Side-chain replacements in a nanobody modelled against PAE1632

The target was the UPF0201 protein PAE1632 from Thermoprotei.

Target sequence: MRVEAIVEVRMTEDRGKVLKALENVFTPMRIEERQSDMGTILVATCEGHKCLEKLRSAIWRQGIQDAARSVISRGIVGEDTVVFSVNKQAAYVGVVSFVTEAGESPLGPITFTVKTNDVRQFIDWLAPRTYRGRVYYEAPPPD

Starting nanobody, numbered sequentially rather than by an antibody scheme: EVQLVESGGGVVQPGGSLRLSCVASRIDFSTILLAWYRQTPGNQRDWLATITVSGDTYYADSVKGRFTVSRDNAKNTVYLQMNSLRPEDTALYYCRDRHYKYWGQGTLVTVSS

All structures and binding outcomes described here were predicted by computation, and none was measured in an experiment.

The first round changed S to T at position 30 in the binder's CDR1, where the serine made a backbone hydrogen bond with target R34. Computed binding held level, and the starting sequence remained the working design. The threonine only grazed R34, while binder D56 gained a salt bridge to target K115. An extra methyl group apparently offered little here.

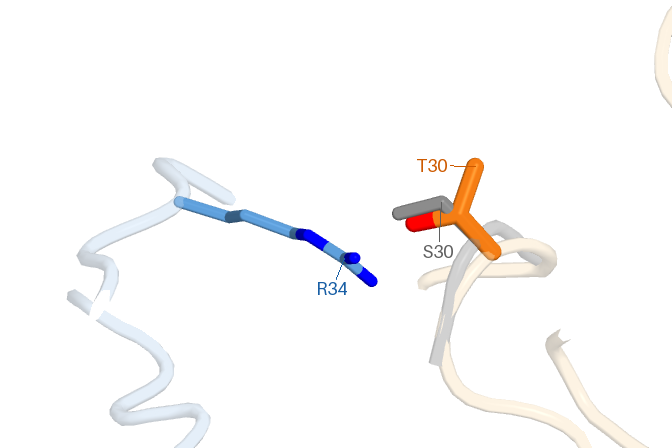
S to T at position 30 beside target R34, with the old side chain gray, the new one orange and target residues blue. In every panel, a dashed line is a polar contact in that particular model; the text counts only contacts that most of the models share.

Round two combined two CDR3 replacements, H to E at position 99 and Y to V at position 102. The histidine lay against target I6, P109 and T111 and hydrogen-bonded to T111, and the tyrosine rested on target A102. The modelled interface deteriorated, and both were discarded. The variant could not be placed reliably on the target. A carboxylate near target E8 may have been unfavorable, but the effects of the two replacements could not be separated.

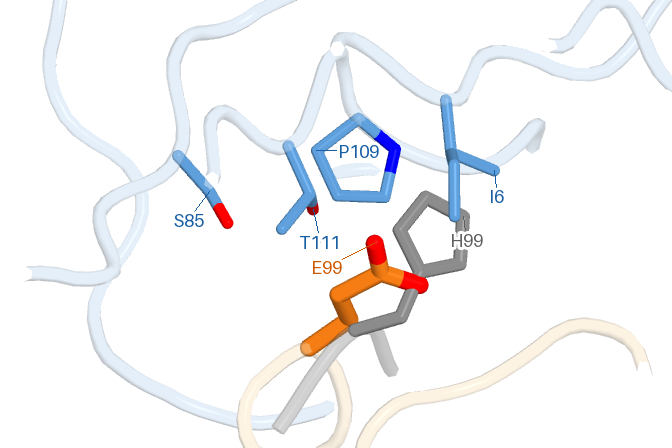
H to E at position 99, overlaid on the earlier pose, with target I6, S85, P109 and T111.

In round three, H to W at position 99 was tried alone, replacing the same contacts with target I6, P109 and T111. Computed binding went down, so the histidine stayed. Again no dependable binding arrangement emerged, leaving only the inference that the double ring was too bulky for the site.

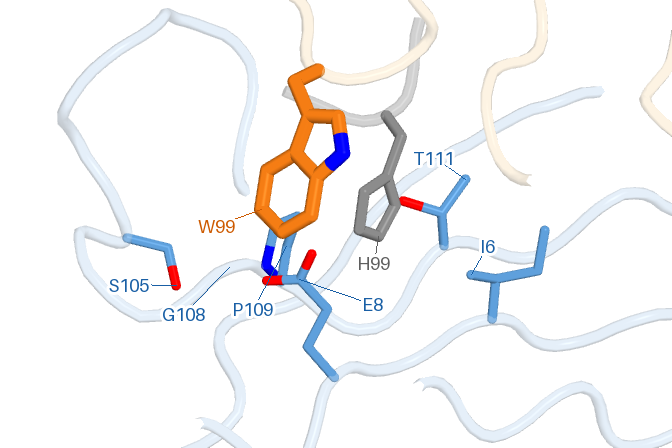
H to W at position 99, overlaid on the earlier pose, among target I6, E8, P109 and T111.

Round four changed L to P at position 33 in CDR1, where the leucine made only glancing contact with target V83, T111 and T113. The modelled interface improved, and the variant became the working design. The proline brushed the same residues and also target I6, so the contacts did not explain the gain. A shorter side chain may have sat more easily against these target strands.

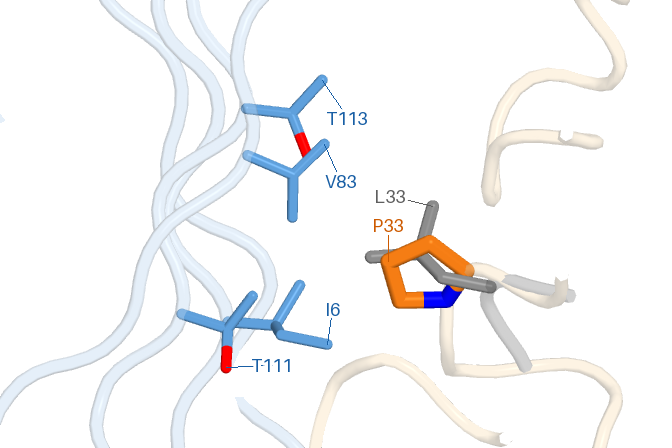
L to P at position 33, with target I6, V83, T111 and T113.

Next came R to L at position 98 in CDR3, where the arginine leaned on target V83. Computed binding went up, and the leucine was carried forward alongside P33. It kept the contact with V83, although binder K101 lost its contact with target A102. Leucine probably suited this valine-bearing surface because it supplied nonpolar contact without a charged group that is costly to shield from water.

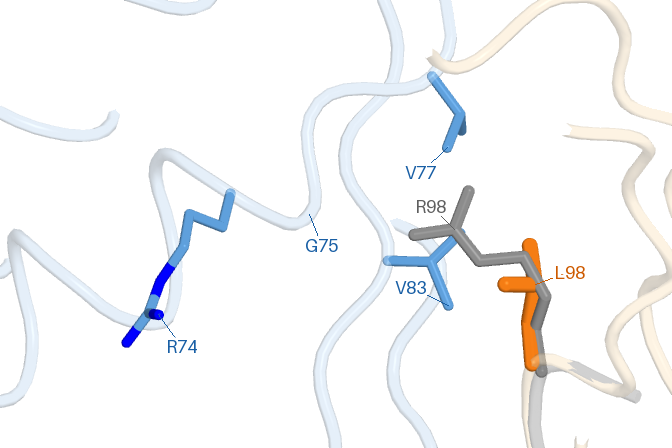
R to L at position 98, with target R74, G75, V77 and V83.

Round six replaced Y with P at position 100 in CDR3. The tyrosine lay against target E8 and G108 and hydrogen-bonded to E8. Computed binding went down sharply, and the replacement was dropped. The variant had no trustworthy placement on the target. Proline removes the aromatic ring and also restricts the backbone, and either could have disturbed the loop.

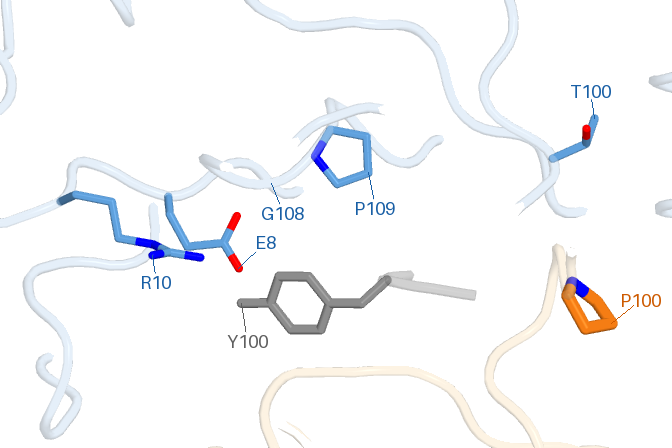
Y to P at position 100, overlaid on the earlier pose, with target E8, R10, G108 and P109.

The same tyrosine, with its contacts to target E8 and G108, was the subject of round seven, Y to D at position 100. The modelled interface deteriorated, and the working design was unchanged. The aspartate reproduced none of the ring's contacts and put a negative charge close to E8, so repulsion probably added to the cost of lost packing.

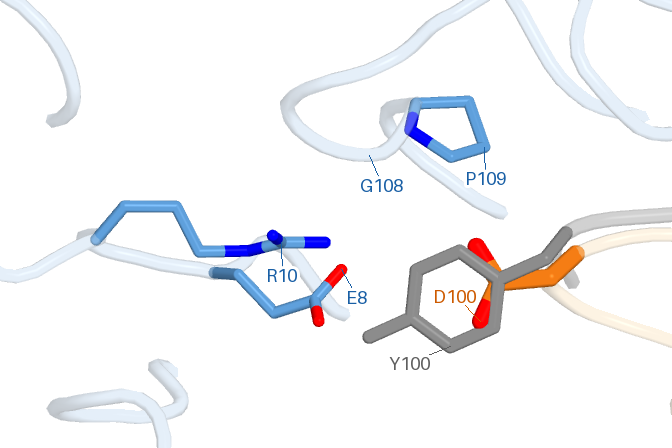
Y to D at position 100, with target E8, R10, G108 and P109.

Round eight changed P to T at position 33, where the proline lightly touched target I6 and V83. Computed binding was about the same, and the proline was retained. The threonine made no consistent contact with the target. Elsewhere, binder D28 and Y58 gained packing, while binder H99 lost its contact with target P109 and its hydrogen bond to T111. Since threonine served about as well, the earlier gain seemed to owe more to a compact side chain than to proline's rigidity.

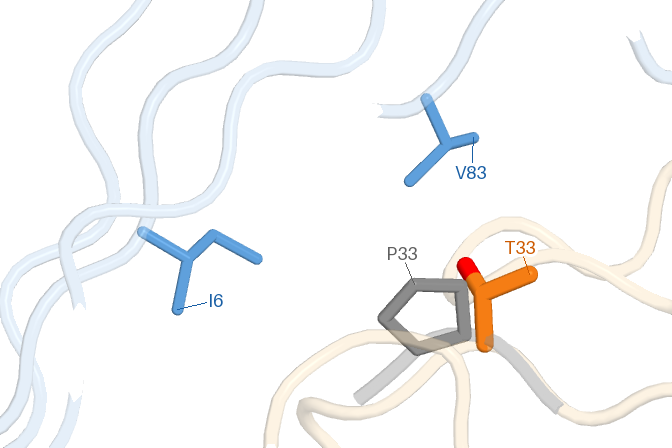
P to T at position 33, with target I6 and V83.

In round nine, Y to F at position 100 removed the hydroxyl from the ring that lay on target E8 and G108 and hydrogen-bonded to E8. The modelled interface neither improved nor deteriorated, and the tyrosine stayed. Phenylalanine kept both packing contacts without the hydrogen bond. Together with the proline and aspartate results, this suggested that the ring mattered more than its hydroxyl.

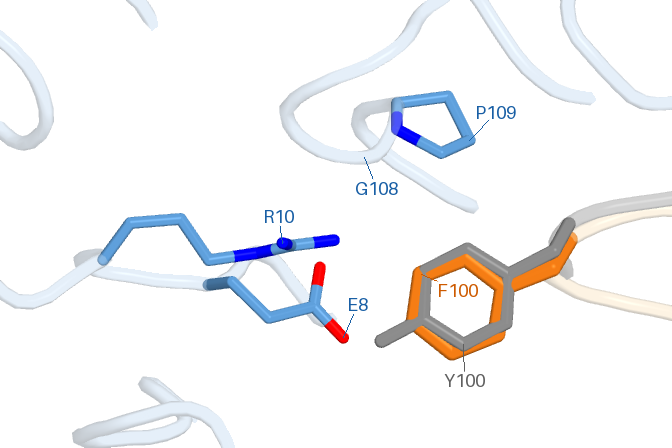
Y to F at position 100, with target E8, R10, G108 and P109.

Round ten tried H to R at position 99. In the working design, the histidine touched target I6, P109 and T111 and hydrogen-bonded to E8 and T111. Computed binding went down, and the arginine was not kept. It had nevertheless formed a salt bridge with target E8 and hydrogen bonds to T111, S85 and the backbone of I6 and P109. Binder Y100 lost its packing against E8, and binder W47 lost target V77, although T31 and Y58 gained contacts. The contacts gave no clear explanation, but accommodating the large guanidinium group may have cost more than its bonds returned.

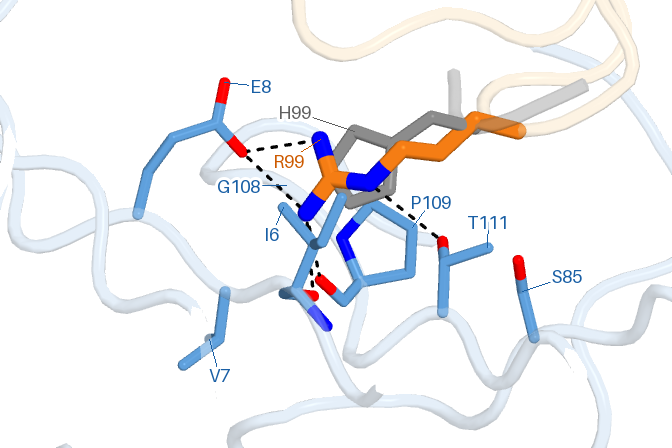
H to R at position 99, with target I6, E8, S85, P109 and T111.

Round eleven paired D to F at position 56 in CDR2 with Y to H at position 100. The aspartate only skimmed target K115, while the tyrosine had its usual contacts with target E8 and G108. Computed binding showed no real change, and neither replacement was adopted. The phenylalanine settled against target R2, the histidine hydrogen-bonded to E8 without the tyrosine's packing, and binder S54 gained a hydrogen bond to target E4. Both replacements may have been neutral, or one may have offset the other.

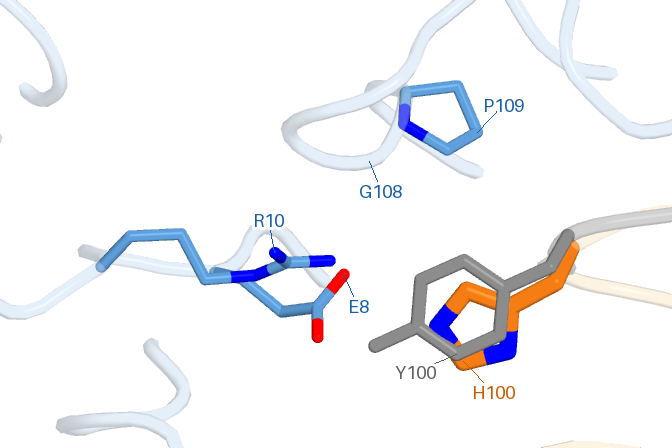
Y to H at position 100, with target E8, R10, G108 and P109.

The twelfth round changed H to Y at position 99, where the histidine sat among target I6, P109 and T111 and bonded to E8 and T111. The modelled interface deteriorated markedly, so the histidine remained. The tyrosine touched target I6, V7, E8, P109 and T111 and hydrogen-bonded to the backbone of E8 and P109, while binder D28 came near the like charge of target D37. As with arginine, additional contacts did not make a better design. Tryptophan, arginine and tyrosine together suggested a site with little room for a large, flat group.

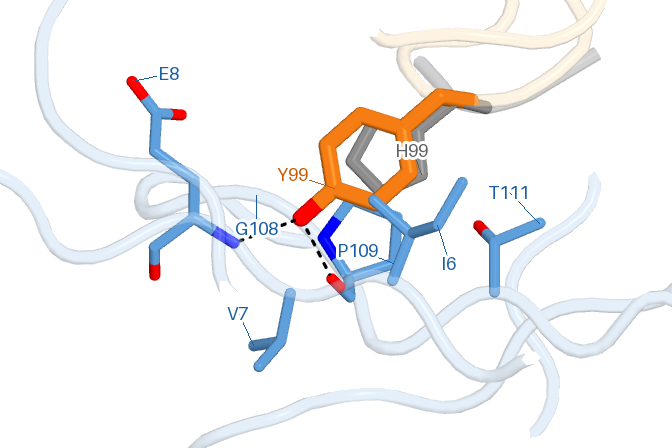
H to Y at position 99, with target I6, V7, E8, P109 and T111.

Round thirteen replaced Y with H at position 102, whose ring rested on target A102. Computed binding stayed level, and the working design kept its tyrosine. Histidine made the same contact, which suggested that either ring could cover this small residue in a target loop.

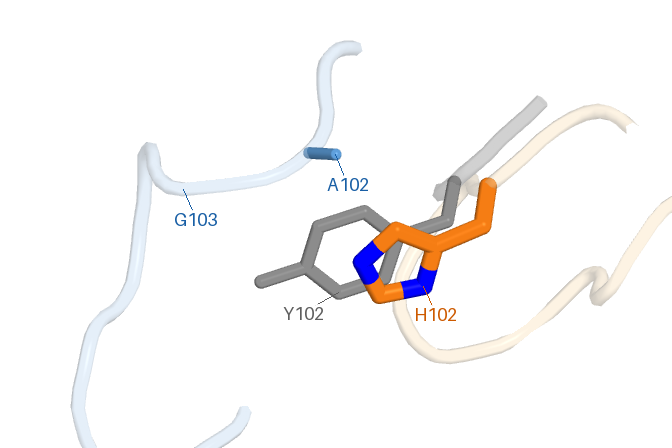
Y to H at position 102, with target A102 and G103.

In round fourteen, L to S at position 98 altered the side chain that lay against target V83. Computed binding went down steeply, and the leucine was retained. The serine scarcely reached target V77 and V83, and the binder shifted. Binder H99 lost target I6, binder Y58 lost target T81, and binder D28 approached the like charge of target E8, although T31 and P33 gained contacts. A small polar residue probably could not cover the valine surface, as leucine and, less favorably, the long stem of arginine had done.

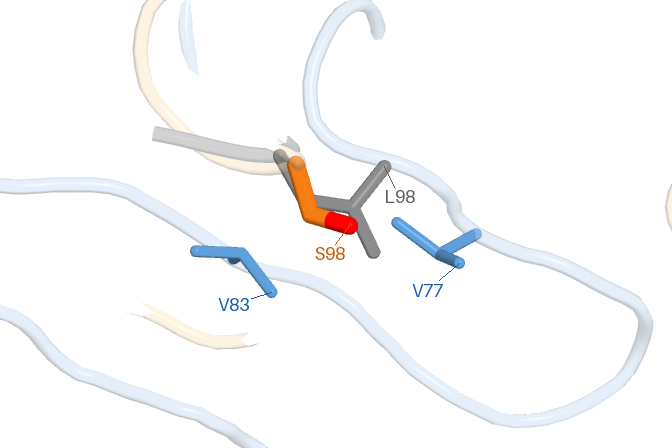
L to S at position 98, with the earlier binder overlaid on the new pose, beside target V77 and V83.

Round fifteen changed S to L at position 30, where the serine by then had no lasting contact with the target. The modelled interface improved, and the leucine joined the working design. It nestled against target S36 and I41, and the binder moved, bringing its T31 onto target I6 and its P33 onto target V83. Binder T50 and Y58 lost contact with target V77 and T81, respectively, and a like-charge approach between binder D61 and target E79 gave way to one between binder D28 and target E8. Leucine likely reached a nonpolar patch that serine and threonine were too short to use, though the shift may also have contributed.

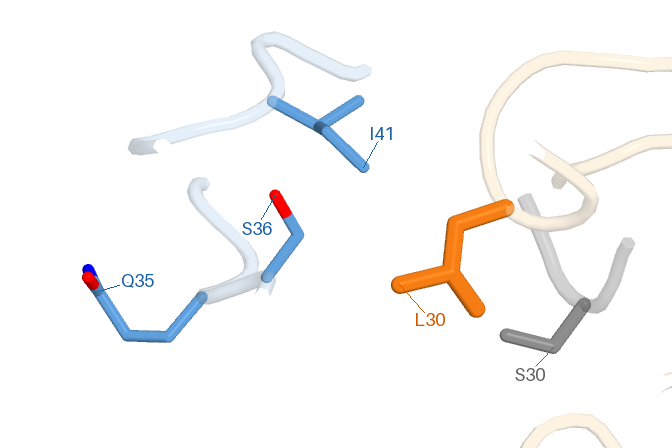
S to L at position 30, with target Q35, S36 and I41.

Round sixteen combined T to L at position 31 in CDR1 with H to K at position 99. The threonine touched target I6 and I41, while the histidine now lay against target P109 and T111 and hydrogen-bonded to S85 and T111. Computed binding went up, and both replacements were carried forward. The leucine contacted target E8 and I41, and the lysine rested on P109 without the histidine's hydrogen bonds. Leucine may have extended the nonpolar cover of I41, and a slender, flexible lysine may have fitted where bulkier groups had not. Neither was tried alone, so neither could be given the credit.

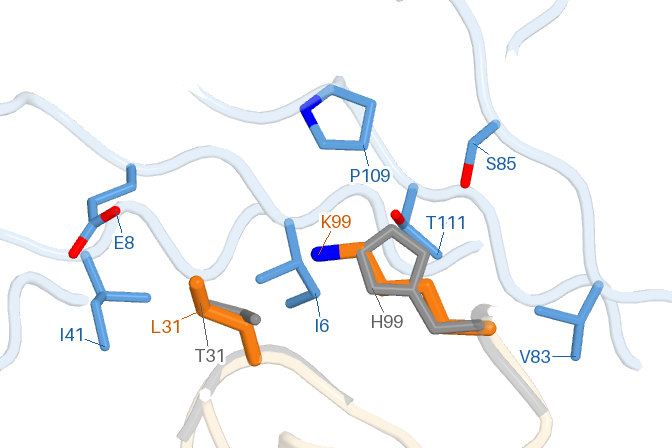
T to L at position 31 and H to K at position 99, with target I6, E8, I41, P109 and T111.

Round seventeen changed D to E at position 56, where the aspartate now formed a salt bridge with target R2. The modelled interface was essentially unchanged, and the aspartate stayed. Glutamate preserved the salt bridge and added some packing against R2, suggesting that either acid could reach this flexible partner.

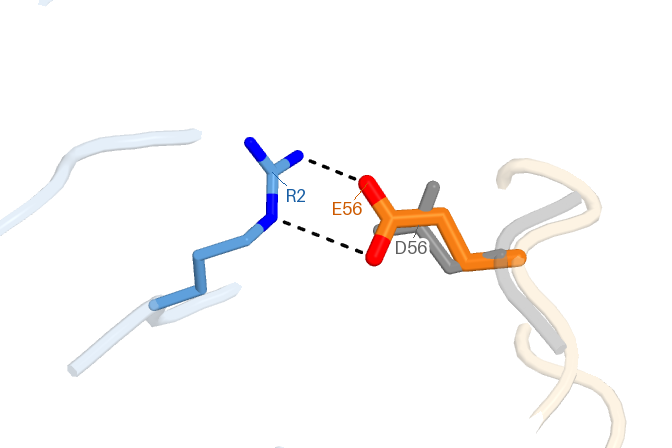
D to E at position 56, with target R2.

The best design overall was the one from round sixteen, carrying L30, L31, P33, L98 and K99. Its computed binding was far above that of the starting nanobody, and its interface was predicted with confidence.

Final sequence: EVQLVESGGGVVQPGGSLRLSCVASRIDFLLIPLAWYRQTPGNQRDWLATITVSGDTYYADSVKGRFTVSRDNAKNTVYLQMNSLRPEDTALYYCRDLKYKYWGQGTLVTVSS

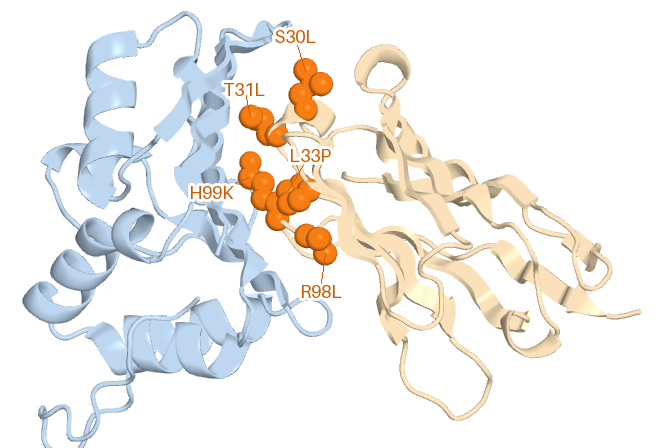
The final complex, with the target pale blue, the binder pale orange and the side chains that differ from the start shown as orange spheres.

Taken together, the predictions favored nonpolar cover of two patches on this target. Leucine at binder position 98 covered target V77 and V83, helped by binder W47 on V77 and G78 and by a compact residue at position 33 near V83. Leucine at position 30 covered target S36 and I41, joined on I41 by L31, whose separate contribution was unknown. CDR2 supplied polar contacts, with binder T52, V53 and S54 hydrogen-bonding to target E4 and an acid at position 56 pairing with target R2, while V53 and Y58 lay on target I6 and K115. Position 99, beside target P109, accommodated histidine or, together with L31, lysine. Position 100 favored an aromatic ring, which lay on target E8 and G108 in the earlier pose and on E101 and A102 in the final one. The predictions argued against serine or arginine at position 98, against tryptophan, tyrosine or arginine at position 99 however many contacts they made, and against proline or aspartate at position 100.